# Mutations in a minibinder against an organic solvent tolerance-like domain

The target is an organic solvent tolerance-like N-terminal domain-containing protein from Alphaproteobacteria.

Target sequence: MKNLLIIFFVLFLSSLSSDDYKIDIHGKIVNSLKHKYSNNSYYSILKLDGTFTDNFSNYGNFNALVSLEIDNSELKQHFFSAELTYQDGSIFYGQGSRTSREFEQGIGKLLITSANKRLTELVGVKCVYAINFFRSTSFTLTKCKITNSQKEALSNISSNKE

Starting binder sequence: NERALAILQEMEELLEYWDYMDDDQRPIFKRVIRKAVKRFHALIGNAPDLTRLRRKVNTADSDEEFKYWAKRYAARAREELEQ

Here is the predicted structure of the unmutated complex.
């Protein structure tokens, strides 16, 4: 009797595990507008374009529009809206912000807000990203916790793999 | 004082997200936290307890040691501000 309860508990725990979804994004600032309002302080809008790969062998294009404010050389506000277009034409949109106060290197969060096709399974997924800039080029490592259903959707994006 | 509190809140929020991080993100995360510790330390002056903790954060050998010492620094820094 005691051993049956332990076995059931172990089996139940294994069904609750989640997987990591990892997205490697390489971007470039292709346009920026800046409004300086004092020394070392400005408001800016950036347009980023780039590419991504992920840990399910997917790939595609990335773009984002970023609004930010630098106040006395520190990032005061930061918000972005991003679009990832996958190799089969599937798209998701996400929104997010920085949690750190440096522009050139930082940590932030992303929420997937809408999508189409199989990617609709990802709506509501929360991610943490780490970003570095080298000049106008960005390097972003993004990680999201996903369910088995979401993992299956990401694994079957290409129609050639049905 | 107000700026020191904002930096402390930044540290606390970053540490809250620790469980969401991947190993590949950890180097940037640690750098950002170390910078926040440096910025905070410059504003509060030299308190022996905080100086010792900062050294531990800066020399941590693993991600688990870094998390431990960064949380200890943030907790002690909050006590300092609330005095």
């Amino acid at each position: 009797m005691k051993n049956l309860l332990i076995i059931f508990f172990v089996l139940f725990l294994s069904s609750l595990s989640s997987d990591d979804y990892k997205i490697d994004i390489h971007g470039k600032i292709v346009n920026s507008l800046k409004h300086k309002y004092s020394n070392n302080s400005y408001y800016s809008i950036l347009k980023l374009d780039g590419t991504f790969t992920d840990n399910f062998s997917n790939y595609g294009n990335f773009n984002a529009l970023v609004s930010l404010e630098i106040d006395n050389s520190e990032l005061k506000q930061h918000f972005f809206s991003a679009e990832l277009t996958y190799q089969d034409g599937s798209i998701f949109y996400g929104q997010g912000s920085r949690t750190s106060r440096e522009f050139e290197q930082g940590i932030g969060k992303l929420l997937i807000t809408s999508a189409n096709k199989r990617l609709t399974e990802l709506v509501g997924v929360k991610c943490v990203y780490a970003i570095n800039f080298f000049r106008s080029t960005s390097f972003t490592l993004t990680k999201c916790k996903i369910t088995n259903s979401q993992k299956e959707a990401l694994s079957n994006i290409s129609s050639n793999k049905e | 004082n107000e700026r020191a509190l904002a930096i402390l809140q930044e540290m606390e929020e970053l540490l809250e997200y620790w469980d969401y991080m991947d190993d590949d993100q950890r180097p940037i995360f640690k750098r950002v936290i170390r910078k926040a510790v440096k910025r905070f330390h410059a504003l509060i002056g030299n308190a022996p307890d905080l100086t010792r903790l900062r050294r531990k954060v800066n020399t941590a050998d693993s991600d688990e040691e870094f998390k431990y010492w960064a949380k200890r620094y943030a907790a002690r820094a909050r006590e300092e501000l609330e005095q």

All structures and binding changes described here are computed predictions, not measurements.

## K35A

The binder mutation K35A leaves predicted binding essentially unchanged. K35, in the binder's second helix, lies against target E102 and forms a salt bridge with it, whereas alanine hardly reaches that residue. The charge pair therefore appears to contribute little, as is common for salt bridges exposed to water. The starting design remains the parent sequence.

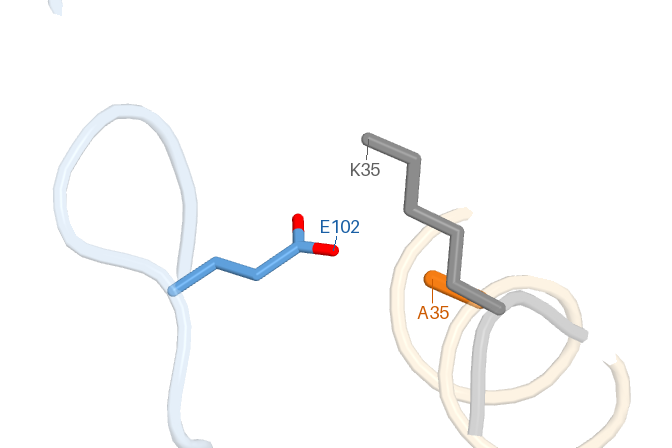
K35A beside target E102, with the old side chain in gray, the new one in orange and the target in blue. Throughout, dashed lines are the polar contacts of just the one model drawn; only those that persist from model to model count as bonds in the text.

## K35H

K35H is predicted to be neutral. Histidine still rests against target E102 but makes no salt bridge. Elsewhere, binder Y20 gains a hydrogen bond to the backbone of target K145 and binder V32 meets target G106, with no net benefit. This candidate also suggests that position 35 does not need a positive charge, and it is not carried forward.

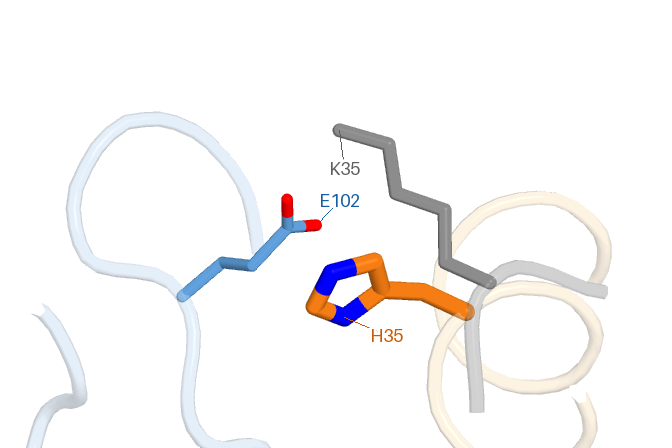
K35H shown with target E102.

## F29W

With F29W, the candidate is predicted to bind more weakly. In the parent sequence, F29 extends from the second helix to make a hydrophobic contact with I107 on a target strand. The tryptophan candidate has no reliably modelled binding position, so its contacts cannot be interpreted. The larger ring may fit this site poorly, and F29 is retained.

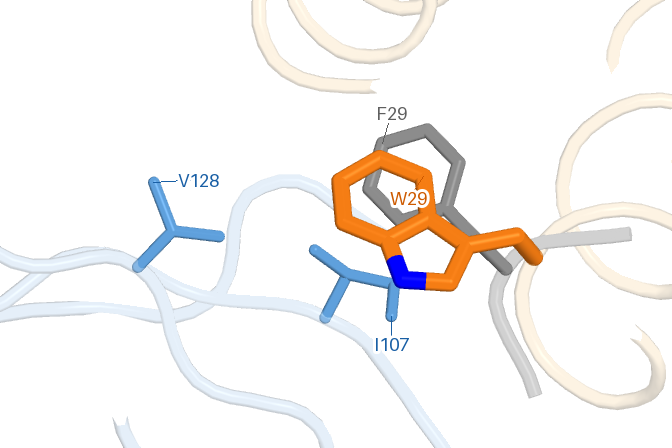
F29W with target I107 and V128.

## Y20V

Y20V has little effect on predicted binding. Y20, at the end of the first helix, only grazes target V128 and K143. With valine, the residue makes a backbone hydrogen bond to target K143 and contacts target K145, while binder I28 loses contact with target Q105. The aromatic ring seems dispensable, but valine offers no advantage and is not kept.

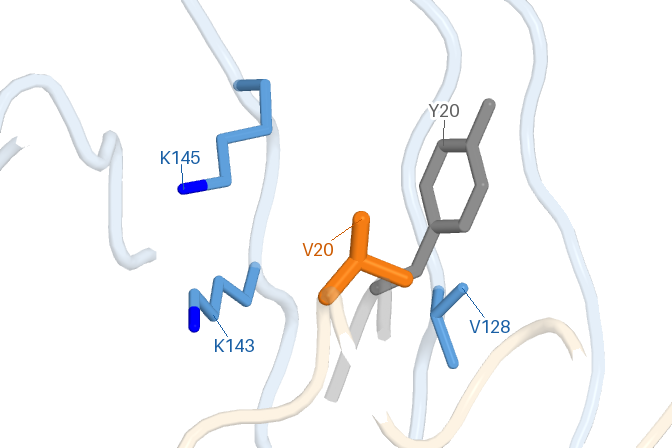
Y20V among target V128, K143 and K145.

## F29P

F29P is predicted to be deleterious. The mutation removes the ring that covers target I107, and the resulting complex is too uncertain for new contacts to be assigned. Proline lacks a backbone amide hydrogen and tends to distort helices, so both lost packing and a disturbed second helix are plausible causes. The parent sequence is unchanged.

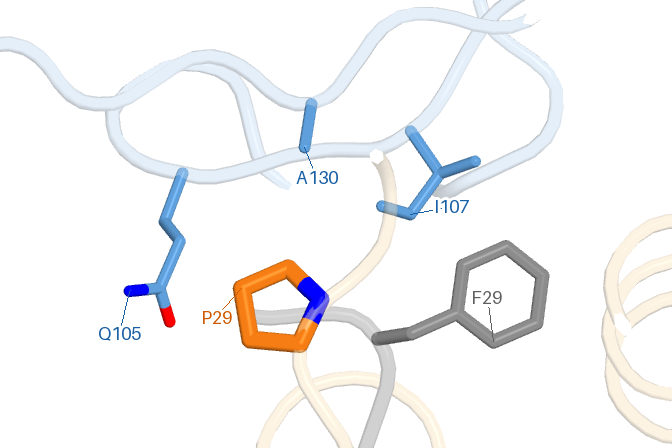
F29P, overlaid on the pose of the parent sequence, with target Q105, I107 and A130.

## Y17L

The Y17L candidate is predicted to bind much more tightly. Y17, in the first helix, lies against target K109. Leucine keeps that contact and adds one with target T99, although the salt bridge between binder R3 and target E74 disappears. A compact aliphatic side chain probably fits the threonine methyl group and the hydrocarbon stem of the lysine better than a long, polar-tipped ring does. This candidate becomes the parent sequence.

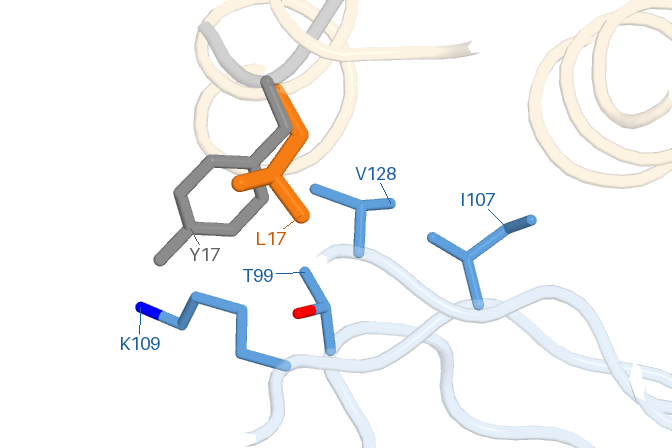
Y17L with target T99, I107, K109 and V128.

## E10K

E10K reduces predicted binding. From the first helix, E10 contacts S100 and R101 in a target loop and hydrogen bonds to the R101 backbone. Lysine keeps only the packing against R101, and binder F29 loses a contact with target V128. Salt bridges gained by binder R3 and R39, to target E74 and E102 respectively, do not compensate. The likely costs are the missing hydrogen bond and a positive charge placed beside an arginine, so E10 stays.

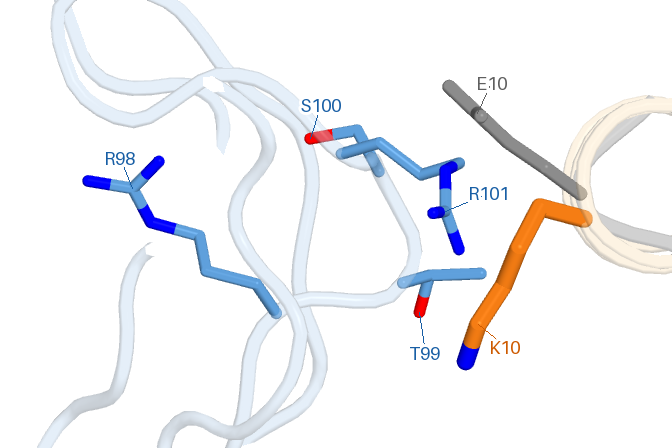
E10K next to target R98, T99, S100 and R101.

## R31K in the Y17L background

Predicted binding is unchanged by R31K. Arginine and lysine at this second-helix position both lie against target Q105. Each offers a long, flexible chain with a positive tip, which may explain why they are interchangeable here. The parent sequence keeps R31.

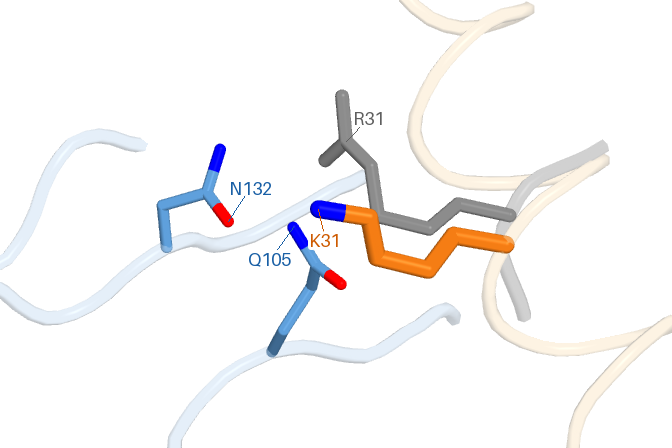
R31K with target Q105 and N132.

## I28N

I28N is expected to hurt binding severely. I28, in the second helix, packs against target Q105, I107 and A130, bridging neighboring strands. Asparagine gives up all of this for a hydrogen bond to target N132. Binder R3 regains its salt bridge to target E74 and binder Y20 contacts target K145, but neither offsets the loss. A polar amide is apparently a poor substitute for hydrophobic coverage of this patch, and I28 is retained.

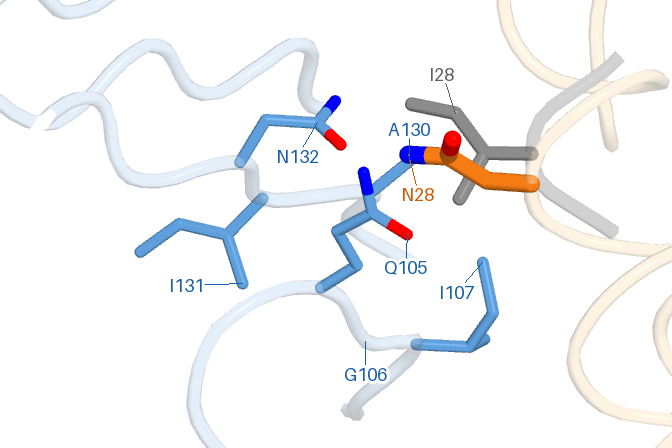
I28N with target Q105, G106, I107, A130, I131 and N132.

## Y20E

Y20E improves predicted binding. In the current parent sequence, Y20 makes a backbone hydrogen bond to target K143, while the glutamate only brushes target V128 and K143. Elsewhere, binder L14 gains contact with target S100 and binder V32 with target Q105, and binder F29 loses target V128.

The contacts at position 20 do not explain the gain. Since valine was neutral in the starting design, removing the ring is probably not enough. The negative charge may suit the nearby target lysines K143 and K145, although no salt bridge is modelled. Y20E joins Y17L in the parent sequence.

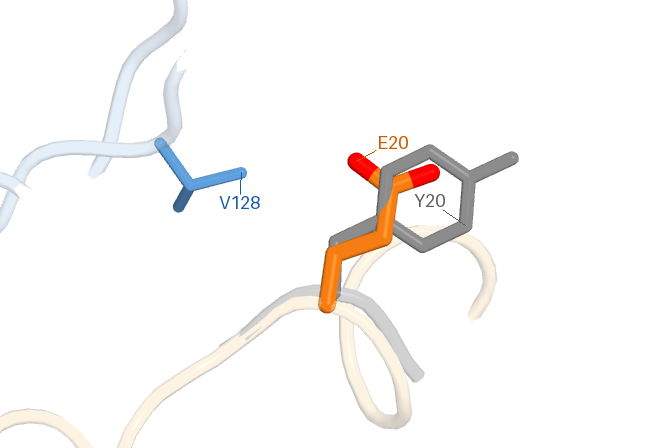
Y20E beside target V128.

## M21L

M21L gives a better predicted binder. Position 21 lies in the loop between the first two helices, and both methionine and leucine make a backbone hydrogen bond to target K143. The only new contact is between neighboring binder E20 and target V128. Leucine may seat the loop more favorably against the target strands, though the contacts offer limited evidence for this. The parent sequence now carries Y17L, Y20E and M21L.

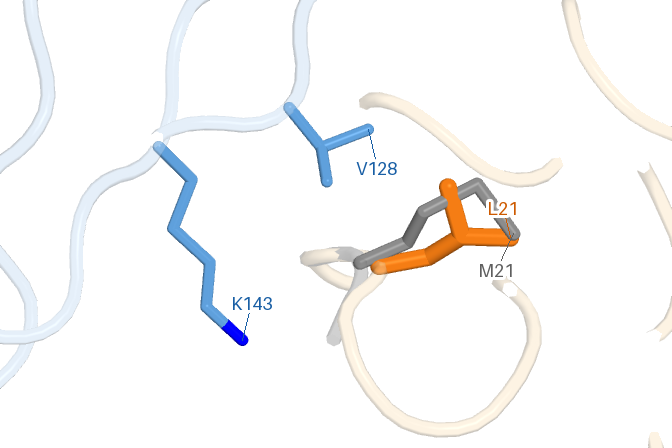
M21L with target V128 and K143.

## V32S

V32S is predicted to be neutral. V32, in the second helix, rests on target Q105 and G106, whereas serine makes only marginal contact with these and with target S100 and I107. Binder I28 picks up target G106 and I107 while losing Q105. This rearrangement may make up for the smaller side chain, but it brings no gain, and V32 stays.

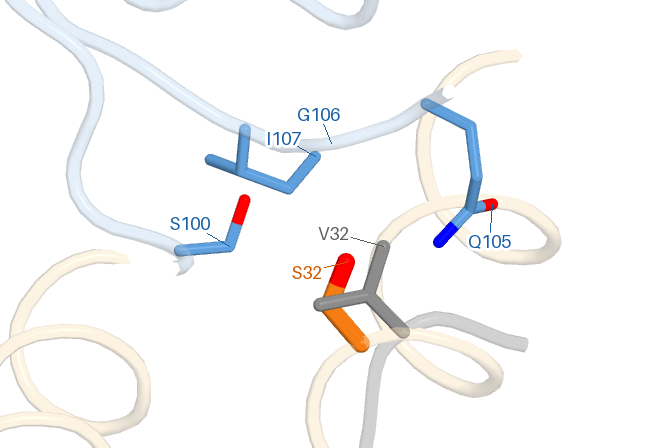
V32S with target S100, Q105, G106 and I107.

## D24R

The charge reversal D24R leaves predicted binding about the same. Binder D24, near the start of the second helix, contacts target L141. Arginine keeps this contact and adds a salt bridge to the target's own D24, and binder D22 is no longer close to the like-charged target D20. However, binder L21 loses its backbone hydrogen bond to target K143, and binder I28 loses contact with target N132. The gains and losses may cancel, and the mutation is not adopted.

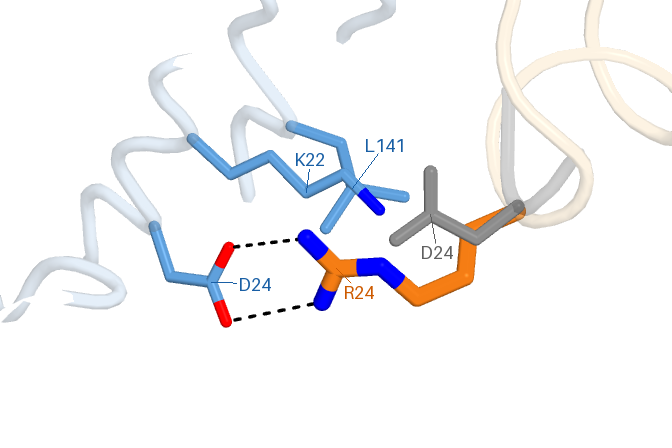
Binder mutation D24R with target K22, D24 and L141.

## L21V

L21V makes the candidate a poorer predicted binder. The backbone hydrogen bond from this loop position to target K143 is lost, and valine scarcely reaches target V128 or K143. Binder L14, E20 and V32 also lose their respective contacts with target S100, V128 and G106. Valine is shorter than leucine or methionine and branches next to the backbone, which may shift the loop and the helices it joins. L21 is retained.

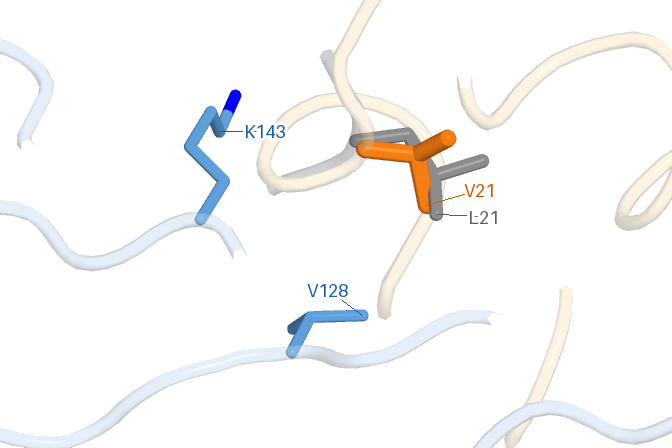
L21V with target V128 and K143.

## F29Y

With F29Y, predicted binding is reduced. Tyrosine packs against target I107 just as phenylalanine does, so the contacts do not account for the difference. The added hydroxyl may be crowded or poorly solvated in this nonpolar site. Together with the tryptophan and proline candidates, this suggests a narrow preference for phenylalanine, which remains in place.

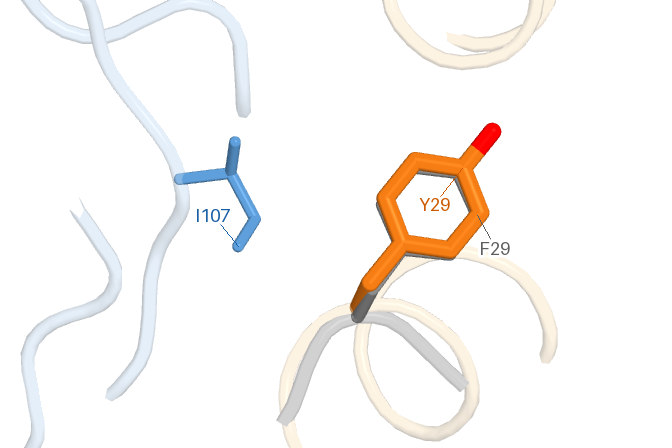
F29Y against target I107.

## R31K in the Y17L, Y20E and M21L background

R31K, applied to the current parent sequence, again has no appreciable effect on predicted binding. Lysine preserves the contact that arginine makes with target Q105. The guanidinium group thus seems unnecessary in either background, but the exchange adds nothing and R31 is kept.

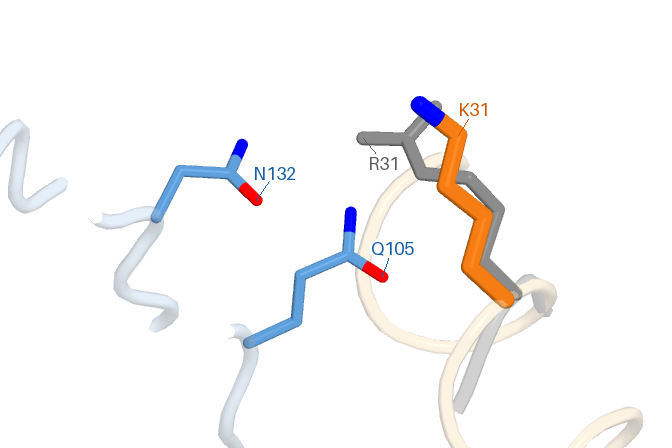
R31K with target Q105 and N132.

## Q25H

The Q25H candidate is predicted to bind far more weakly. Q25, early in the second helix, hydrogen bonds to the backbone of target V128 and L141 and packs against target A130. Histidine keeps both hydrogen bonds but contacts target Y129 and K143 in place of A130. Binder D22, D24 and V32 lose their packing against target K22, L141 and G106, respectively.

The rigid ring probably satisfies the same backbone groups only by displacing the surrounding binder residues, whereas the slender glutamine leaves them seated. Q25 stays in the parent sequence.

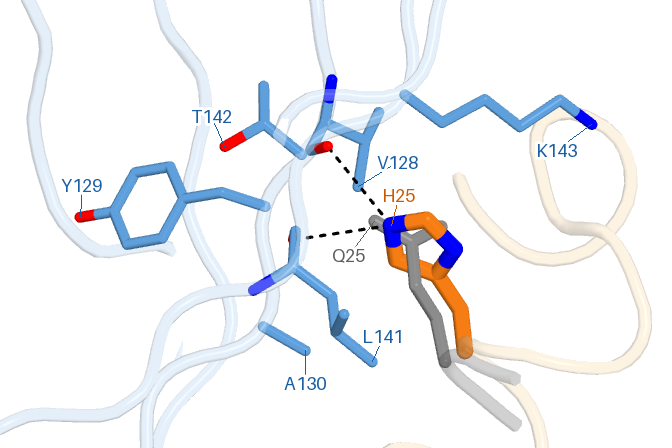
Q25H with target V128, Y129, A130, L141, T142 and K143.

## L14G

L14G is predicted to be strongly deleterious. L14 projects from the first helix onto target T99, S100 and I107, while glycine leaves only a faint contact with I107. Binder L17 also shifts from target T99 to V128. The mutation probably opens a gap in the hydrophobic center of the interface, and the flexibility of glycine may weaken the helix as well. It is not carried forward.

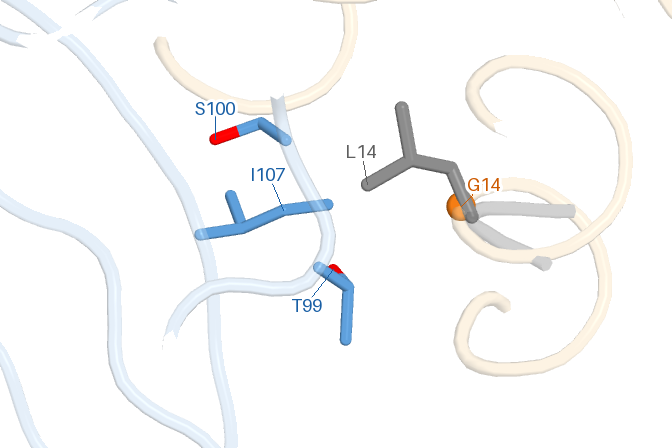
L14G with target T99, S100 and I107.

## Final design

The best design combines Y17L, Y20E and M21L. It is predicted to bind much more tightly than the starting design, and its interface is modelled with confidence. Y17L gives the largest single predicted improvement.

Final binder sequence: NERALAILQEMEELLELWDELDDDQRPIFKRVIRKAVKRFHALIGNAPDLTRLRRKVNTADSDEEFKYWAKRYAARAREELEQ

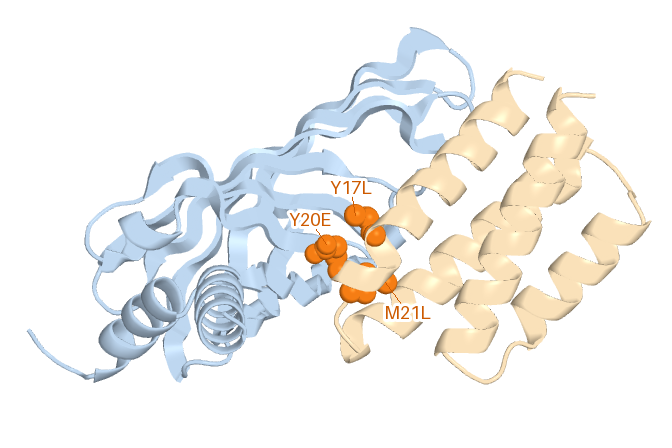
The final complex, with the target in pale blue, the binder in pale orange and the side chains that differ from the start as orange spheres.

## What the predictions favor for this target

The predictions favor close-fitting hydrophobic side chains over the target surface around T99, I107 and A130. Binder L14 and L17 supply these from the first helix, and I28 and F29 from the second. Leucine is preferred to tyrosine at position 17, and phenylalanine to tyrosine, tryptophan or proline at position 29. Removing the side chain at 14 or making 28 polar carries a large predicted cost.

Polar binder residues flank this core. Glutamine at position 25 bonds to the backbone of target V128 and L141, and histidine is a poor replacement even though it keeps those bonds. Glutamate at position 10 engages the backbone of target R101, where a lysine is best avoided. Near target K143, the predictions favor glutamate at binder position 20 and leucine at 21, with both making backbone hydrogen bonds to that lysine in the final model. Valine at 21 is disfavored.

Binder positions 24, 31, 32 and 35 tolerate the substitutions tried. Neither removing the salt bridge at 35 nor adding one at 24 changes predicted binding appreciably, so side-chain fit in the core appears to matter more than additional charge pairs around it.